Designing an antibody Fv against a T9SS sorting domain

The binder covers a surface of strands and adjoining loops, where hydrophobic side chains lie among acidic and basic ones. The target is a T9SS type A sorting domain-containing protein from an Aerophobetes bacterium. All structures here are computer models, and every outcome is predicted from them rather than measured.

Target sequence: MRADLKVGLPAVAPALESLIVYPNPFKAAAGHSYITFEALTKEVTIRIFTLSGELVRKVELPFQYSWNWDLKNEQGEDVARGIYLYLVTNEAGEMRRGKIAVL

Starting Fv: VH: QVQLQQPGSELVRPGASVKLSCKASGYTITNDFMHWVKQRPGQGLEWIGNILDGFGFINYNEKFKRKATLTVDTSSNTAYMELSSLTSEDSAVYFCTVNSGKYWGQGTSVTVSS VL: DVVMTQTPLSLPVSLGDQASISCRSSQSLLSSDGNNYLHWYLQKPGQSPKLLIYKASNRASGVPDRFSGSGSGTDFTLKISRVEAEDLGVYFCSQDLRDLYTFGGGTKLEIK

Co-folded model of the target and the binder:
């Protein structure tokens, strides 16, 4: 085994089944600064939508274990309080989706 | 190995409707937006709309909002586009495509003829 | 409403020439993730478009090294270092920044 595996610094996850998204709910009043998408595989796309289907944020990540959403839309503006939908997909054809509450 | 399978041609009468299919293999259709594109002979590419079935999101180019209806049948892994009130201006090749155009169907040639 | 403008509309070449095609967008295609959501395709007569370059500068699988893409923001270029007969056809650029596609008008690469 390589030394990086002993240190616990993962290269990427083998499958999206381990994906976790936190904190949920996001609470700025509790000092939360971002929402983390963790245990990503290689070649992922993350999309965040409003409930009405408007795209808020899209990122394509070739090789990255985690990504932090700073609660900003593509224009760099803070998103409104509410429920958001996420979709995480990869080139292997895997998918995970869910909801995020922003308080 | 991803394939998007479309029928080769459709001959239809003016005023009728046609439902075009795009069957995916090696790719789960609910995992991405499925896009539809129109190309008239000798012309460029024109985006019609897309569908993301898992959330029920459908987006249309305003030009096609009253012309096209996009649906998905998850059980058969097939996307559909219905074109209504056909005129000669609807005679074109229609493509389905996914993944930023990494995969394209071969296109269906629709001919609207009286 | 992102408008894509391609130039030239027609590009006559001799085999072995270098070719250069320009694509301009009415809005920046550079996303907060650092990617430019601009793609290049080749369409041969009677065929569907084939992806050549994705996200401005990345060659798709199986695309020869003579194809290269460059640019950022609103101005993008596709270059072919030595045109071969198989490269003839119509080239399109596209954007999908917000998953709402628009295409350039196309550039026909043809023999002088």
């Amino acid at each position: 085994m390589r030394a990086d595996l002993k240190v616990g610094l993962p290269a990427v996850a083998p499958a999206l089944e381990s994906l976790i998204v936190y904190p949920n709910p996001f609470k700025a009043a509790a000092g939360h600064s971002y929402i983390t998408f963790e245990a990503l595989t290689k070649e992922v796309t993350i999309r965040i939508f409003t409930l009405s289907g408007e795209l808020v944020r899209k990122v394509e990540l070739p090789f990255q274990y985690s990504w932090n959403w700073d609660l900003k839309n593509e224009q760099g503006e803070d998103v409104a309080r509410g429920i958001y939908l996420y979709l995480v997909t990869n080139e292997a054809g895997e998918m995970r989706r869910g909801k995020i509450a922003v308080l | 190995q991803v394939q998007l399978q479309q029928p080769g041609s459709e001959l239809v009468r003016p005023g009728a409707s046609v439902k075009l299919s795009c069957k995916a293999s090696g790719y789960t259709i609910t995992n991405d937006f499925m896009h539809w594109v129109k190309q008239r002979p000798g012309q460029g590419l024109e985006w019609i709309g897309n569908i993301l079935d898992g959330f029920g999101f459908i987006n249309y180019n305003e030009k096609f909002k009253r012309k096209a209806t996009l649906t998905v049948d998850t059980s058969s892994n097939t996307a559909y586009m219905e074109l209504s009130s056909l005129t000669s201006e609807d005679s074109a090749v229609y493509f389905c495509t996914v993944n930023s155009g990494k995969y394209w169907g071969q296109g269906t040639s629709v001919t609207v003829s009286s | 409403d992102v408008v894509m403008t391609q130039t030239p509309l027609s590009l006559p070449v001799s085999l072995g020439d270098q070719a250069s095609i320009s694509c301009r967008s009415s809005q920046s295609l550079l996303s907060s993730d650092g990617n430019n959501y601009l793609h290049w395709y080749l369409q041969k007569p009677g065929q569907s478009p084939k992806l050549l370059i994705y996200k401005a500068s990345n060659r798709a699988s199986g695309v020869p090294d003579r194809f290269s893409g460059s640019g950022s923001g609103t101005d993008f270029t596709l270059k072919i270092s030595r045109v071969e007969a198989e490269d003839l056809g119509v080239y399109f650029c596209s954007q999908d920044l917000r998953d709402l596609y628009t295409f350039g008008g196309g550039t026909k690469l043809e023999i002088k």

Numbering runs sequentially along each chain and follows no antibody scheme. Binder residues are marked VH or VL, and unmarked residues belong to the target. Each round is compared with the baseline, the best design up to that point.

How would leucine in place of VH Phe55, leucine in place of VL Tyr37 and proline in place of VL Leu97 change engagement with the target? Predicted engagement weakens greatly, so the baseline stands. In the starting design, VH Phe55 in CDR-H2 rests against Phe49, Leu85, Tyr86, Leu87 and Arg97. VL Tyr37 lies against Lys58 and Glu60, while VL Leu97 only grazes the target. The variant cannot be placed reliably. Losing aromatic packing is a plausible cause, but no single mutation can be blamed.

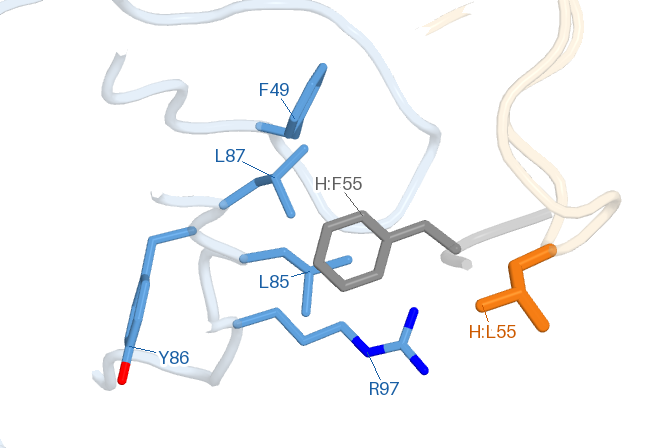
Leucine in place of VH Phe55, overlaid on the earlier pose near Phe49, Leu85, Leu87 and Arg97, with the old side chain gray, the new one orange and target residues blue. Dashes in these pictures mark polar contacts in a single prediction; the discussion ignores those that don't recur across predictions.

What is the verdict on lysine in place of VH Ser100? It is predicted to be highly beneficial, and it joins the baseline. The serine in CDR-H3 hardly reaches Glu60, whereas lysine forms a salt bridge with it. A long, positive side chain seems well suited to this acidic spot.

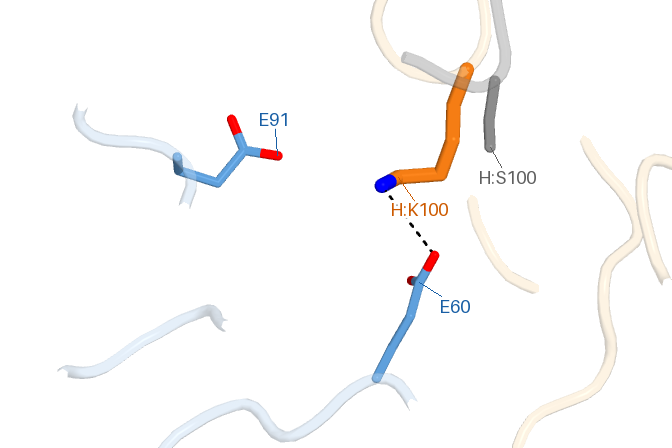
Lysine in place of VH Ser100, with Glu60 and Glu91.

Does serine in place of VL Asp99 leave binding intact? No, predicted binding is severely impaired, and the aspartate stays. From CDR-L3 it forms salt bridges with Arg47 and Lys58, while serine makes no lasting contact. VH Phe33 also loses Arg47, and the CDR-L1 hydrogen bonds shift, suggesting that this negative charge helps organize the wider interface.

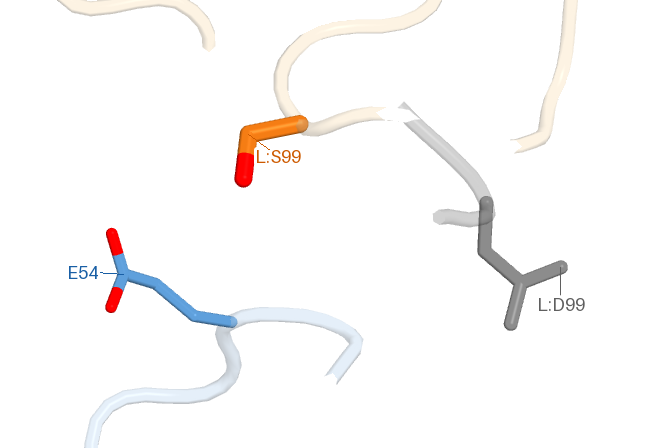
Serine in place of VL Asp99, with the old binder overlaid on the new pose and Glu54 drawn.

Is the variant with isoleucine in place of VH Phe57 predicted to bind more strongly? Yes, and it becomes the baseline. This CDR-H2 position keeps its contacts with Phe49 and Gly53 but gives up Leu85, while VL Arg98 settles against the target's Leu55. The smaller hydrophobic side chain may let the neighboring loops seat better.

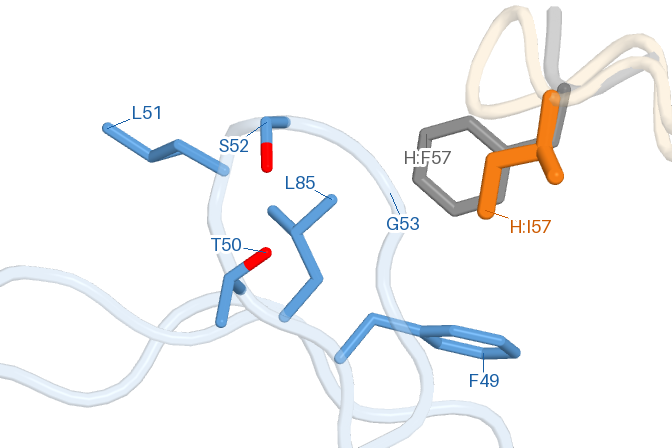
Isoleucine in place of VH Phe57, with Phe49, Gly53 and Leu85 among the residues drawn.

How would leucine in place of VH Met34 change engagement? Predicted engagement is about the same, and the baseline holds. Neither side chain at this CDR-H1 position keeps contact with the target, so a conservative swap probably has little to alter.

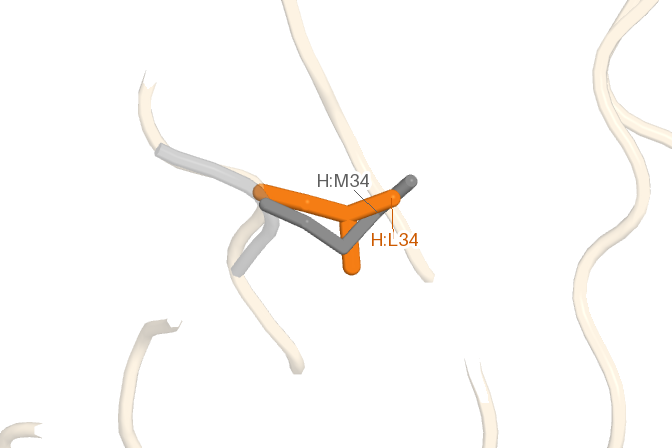
Leucine in place of VH Met34, with no target residue close enough to draw.

What is the verdict on alanine in place of VL Ser31? The prediction is neutral, so serine remains. In CDR-L1 it only brushes Lys58 and Glu74. Alanine still brushes Glu74, and VL Ser32 gains a backbone hydrogen bond to that residue. The lost hydroxyl appears dispensable.

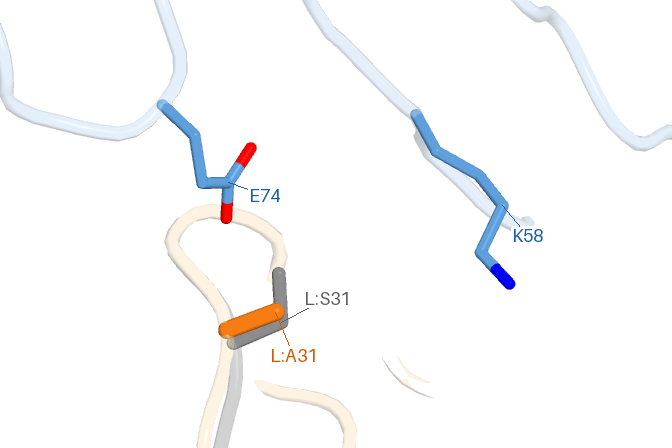
Alanine in place of VL Ser31, with Lys58 and Glu74.

Does glycine in place of VH Asn99 leave binding intact? Yes, predicted binding is essentially untouched, and the baseline stays. CDR-H3 loses the asparagine's hydrogen bond to the Glu91 backbone, while VL Leu97 gains a backbone hydrogen bond to Lys58. These changes may offset each other.

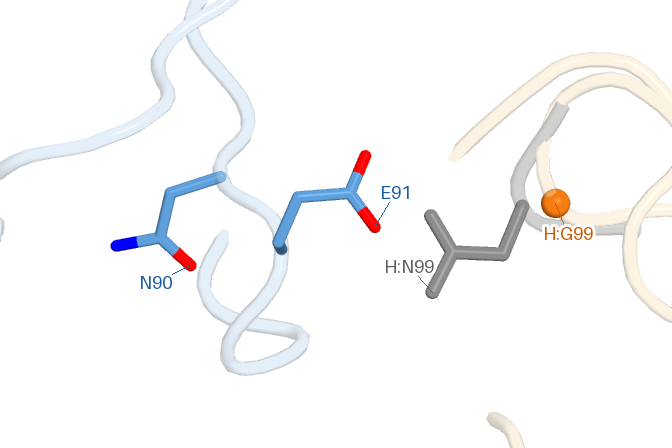
Glycine in place of VH Asn99, with Asn90 and Glu91.

Is the variant with leucine in place of VL Lys55 predicted to bind more strongly? No, it appears comparable and is set aside. The CDR-L2 salt bridge with Glu60 gives way to simple packing. Meanwhile VH Lys100 leaves Thr45 and pairs with Glu91, a rearrangement that may make up for the loss.

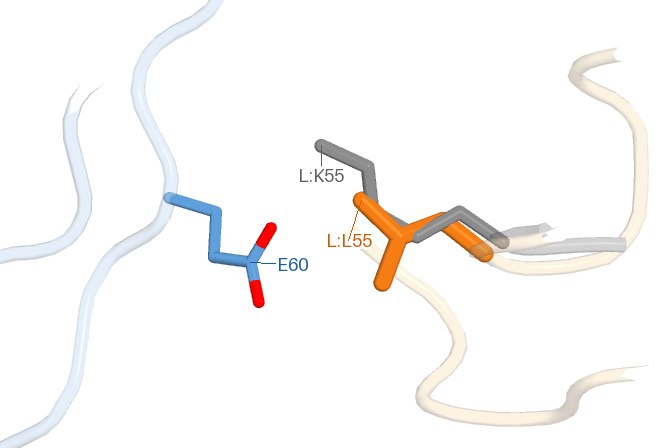
Leucine in place of VL Lys55, with Glu60.

How would aspartate in place of VH Asn31, alanine in place of VH Phe55 and serine in place of VL Asp96 change engagement? Predicted engagement falls sharply, and none is kept. In the baseline, VH Asn31 hydrogen-bonds to the Gly93 backbone and touches Met95, VH Phe55 covers the hydrophobic patch, and VL Asp96 makes a backbone hydrogen bond to Lys58. The variant has no dependable pose. As in the first round, the VH Phe55 ring is gone, which makes it a suspect, though it is never changed alone.

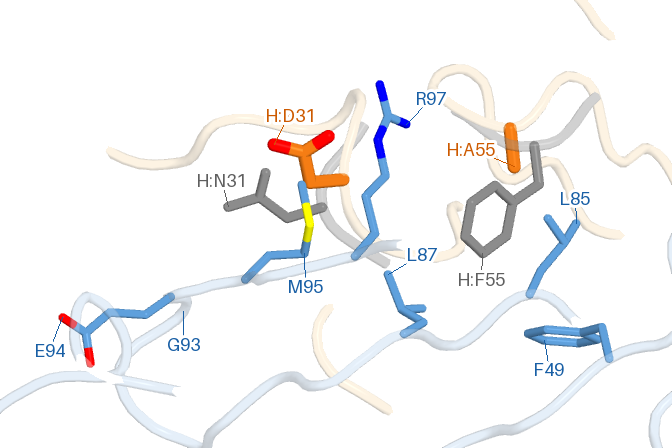
Alanine in place of VH Phe55 and aspartate in place of VH Asn31, overlaid on the earlier pose near Phe49, Leu87, Gly93, Met95 and Arg97.

What is the verdict on arginine in place of VH Lys102? It is neutral in the model, so lysine stays. Both reach from CDR-H3 to lie against Glu91 and form a salt bridge, suggesting that either positive side chain will serve.

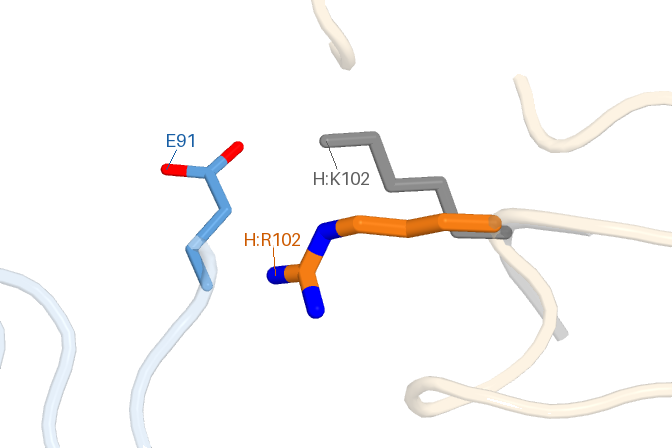
Arginine in place of VH Lys102, with Glu91.

Do tyrosine in place of VH Asn99, aspartate in place of VL Ser31 and asparagine in place of VL Lys55 leave binding intact? No, they impair predicted binding and are dropped. Tyrosine loses the hydrogen bond to Glu91 and only skims Gly93. Aspartate puts a negative charge beside Glu74, and asparagine reduces the Glu60 salt bridge to a hydrogen bond. VH Lys100 also leaves Thr45 and ends up near Lys58. Each position has tolerated another substitution, so charge repulsion or the tyrosine's bulk may be responsible, but the effects cannot be separated.

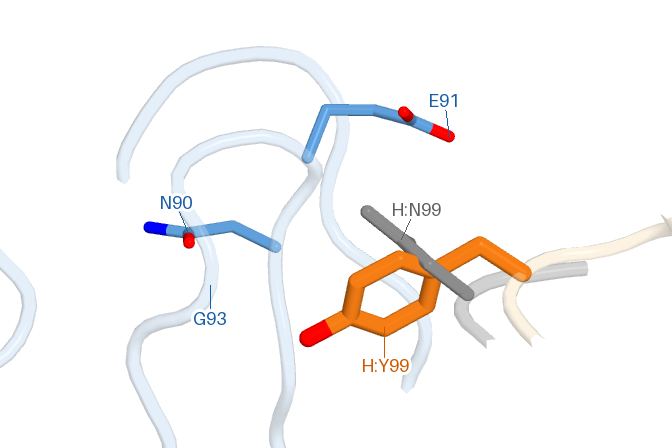
Tyrosine in place of VH Asn99, with Asn90, Glu91 and Gly93.

Is the variant with threonine in place of VH Asp32 predicted to bind more strongly? No, it looks comparable, and the baseline stands. This CDR-H1 position loses a salt bridge with Arg47 and packing against Thr89, and contacts with Gly93 and Thr45 lapse elsewhere. The contacts do not explain why this costs so little.

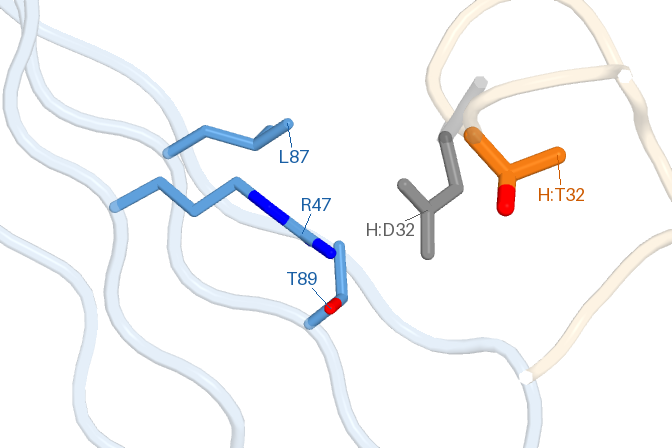
Threonine in place of VH Asp32, with Arg47, Leu87 and Thr89.

How would leucine in place of VH Met34, valine in place of VH Gly54 and glycine in place of VH Asn99 change engagement? They strengthen predicted engagement, and all three enter the baseline. Valine keeps the CDR-H2 backbone hydrogen bond to Arg97 and adds packing against Leu87 and Arg97. The new leucine and glycine make no sustained contact, while VH Lys100 gains a salt bridge with Glu91. Those two mutations were each neutral alone, which hints at valine's added packing, but the gain may depend on the combination.

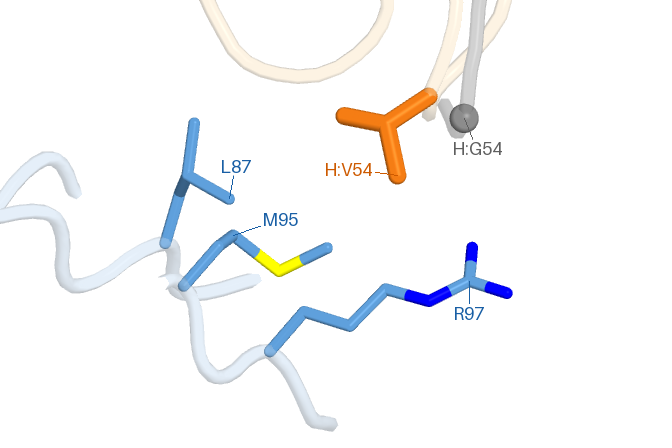
Valine in place of VH Gly54, with Leu87, Met95 and Arg97.

What is the verdict on isoleucine in place of VH Phe33? The predicted effect is neutral, and phenylalanine stays. Its ring lies against Arg47 and Phe49, whereas isoleucine reaches only Arg47. CDR-H2 also covers Phe49, which may be why this CDR-H1 contact can be spared.

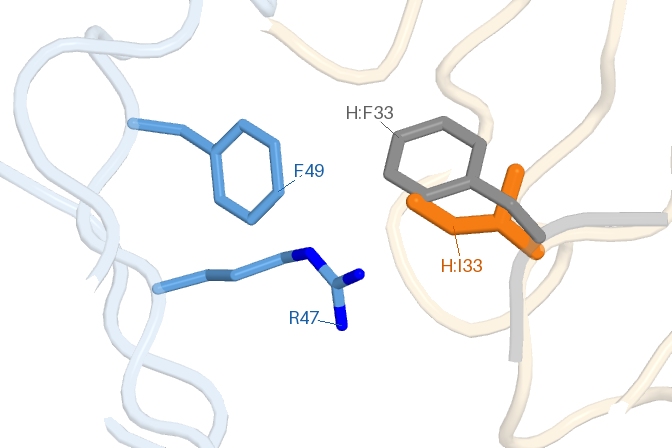
Isoleucine in place of VH Phe33, with Arg47 and Phe49.

Does leucine in place of VH Val54 leave binding intact? Yes, modeled binding barely changes, so valine remains. Leucine still rests against Arg97, but it trades Leu87 for Met95 and loses the backbone hydrogen bond. The site seems to accept either aliphatic shape.

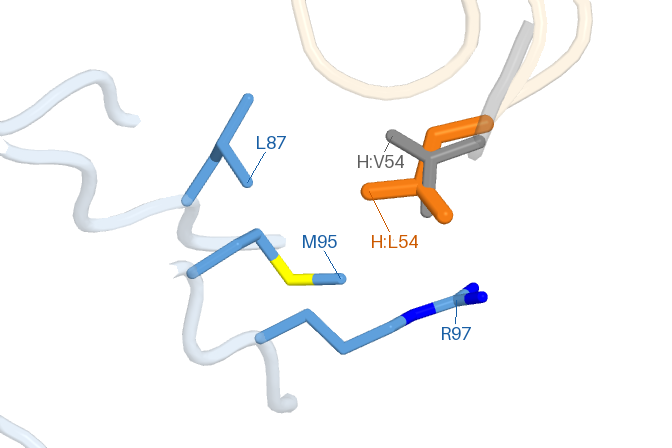
Leucine in place of VH Val54, with Leu87, Met95 and Arg97.

Is the variant with tyrosine in place of VH Phe33 predicted to bind more strongly? No, it comes out comparable and is not adopted. Tyrosine meets Arg47 and Phe49 as phenylalanine does, and its hydroxyl appears to add nothing useful.

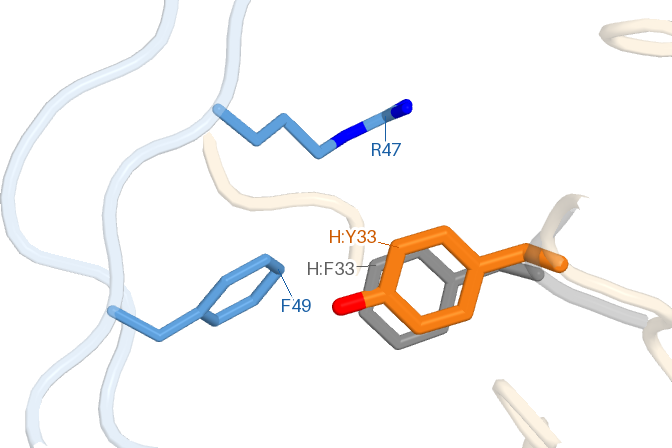
Tyrosine in place of VH Phe33, with Arg47 and Phe49.

How would histidine in place of VL Tyr37 change engagement? Predicted engagement is little changed, and the baseline holds. The smaller CDR-L1 ring keeps Glu60 but loses Lys58, and VH Lys100 loses its salt bridge with Glu91. Other contacts with these residues may cushion both losses.

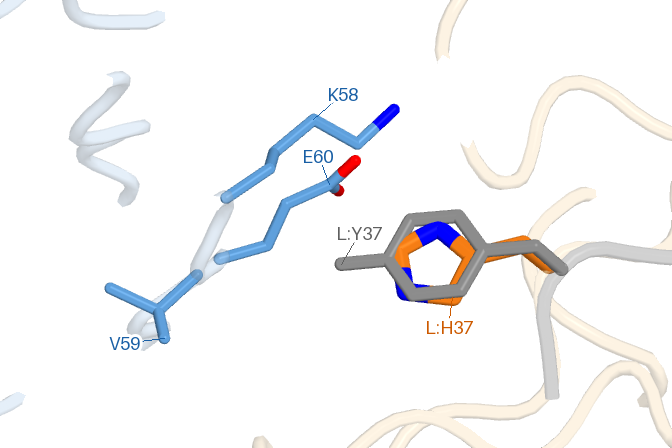
Histidine in place of VL Tyr37, with Lys58, Val59 and Glu60.

The best design comes from round thirteen and is predicted to bind far better than the start, with a confidently modeled interface. It carries VH Leu34, VH Val54, VH Ile57, VH Gly99 and VH Lys100, with VL unchanged.

Final Fv: VH: QVQLQQPGSELVRPGASVKLSCKASGYTITNDFLHWVKQRPGQGLEWIGNILDVFGIINYNEKFKRKATLTVDTSSNTAYMELSSLTSEDSAVYFCTVGKGKYWGQGTSVTVSS VL: DVVMTQTPLSLPVSLGDQASISCRSSQSLLSSDGNNYLHWYLQKPGQSPKLLIYKASNRASGVPDRFSGSGSGTDFTLKISRVEAEDLGVYFCSQDLRDLYTFGGGTKLEIK

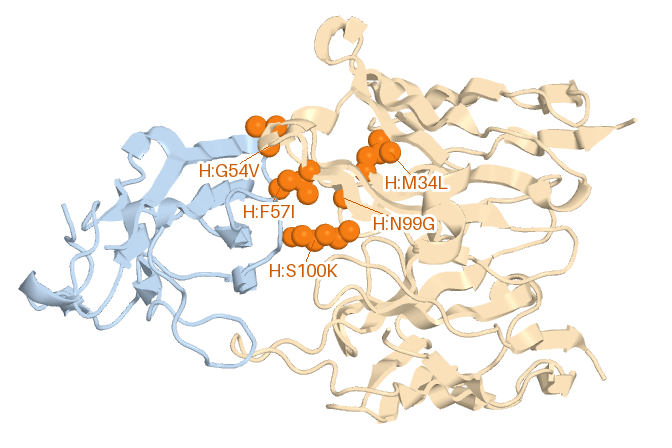
The final complex, with the target pale blue, the binder pale orange and side chains that differ from the start as orange spheres.

Against this target, the predictions favor a hydrophobic CDR-H2 over Phe49, Leu85 and Leu87, together with well-matched charges. They support isoleucine at VH 57, valine or leucine at VH 54 and, on less direct evidence, phenylalanine at VH 55. The clearest charge preferences are lysine at VH 100, facing Glu60 and Glu91, and aspartate at VL 99, facing Arg47 and Lys58. Either lysine or arginine suits VH 102, while VH 32, VH 33, VL 37 and VL 55 allow some variation. The predictions argue against removing the charge at VL 99 and, more tentatively, against shrinking VH Phe55 or placing an acidic side chain beside Glu74.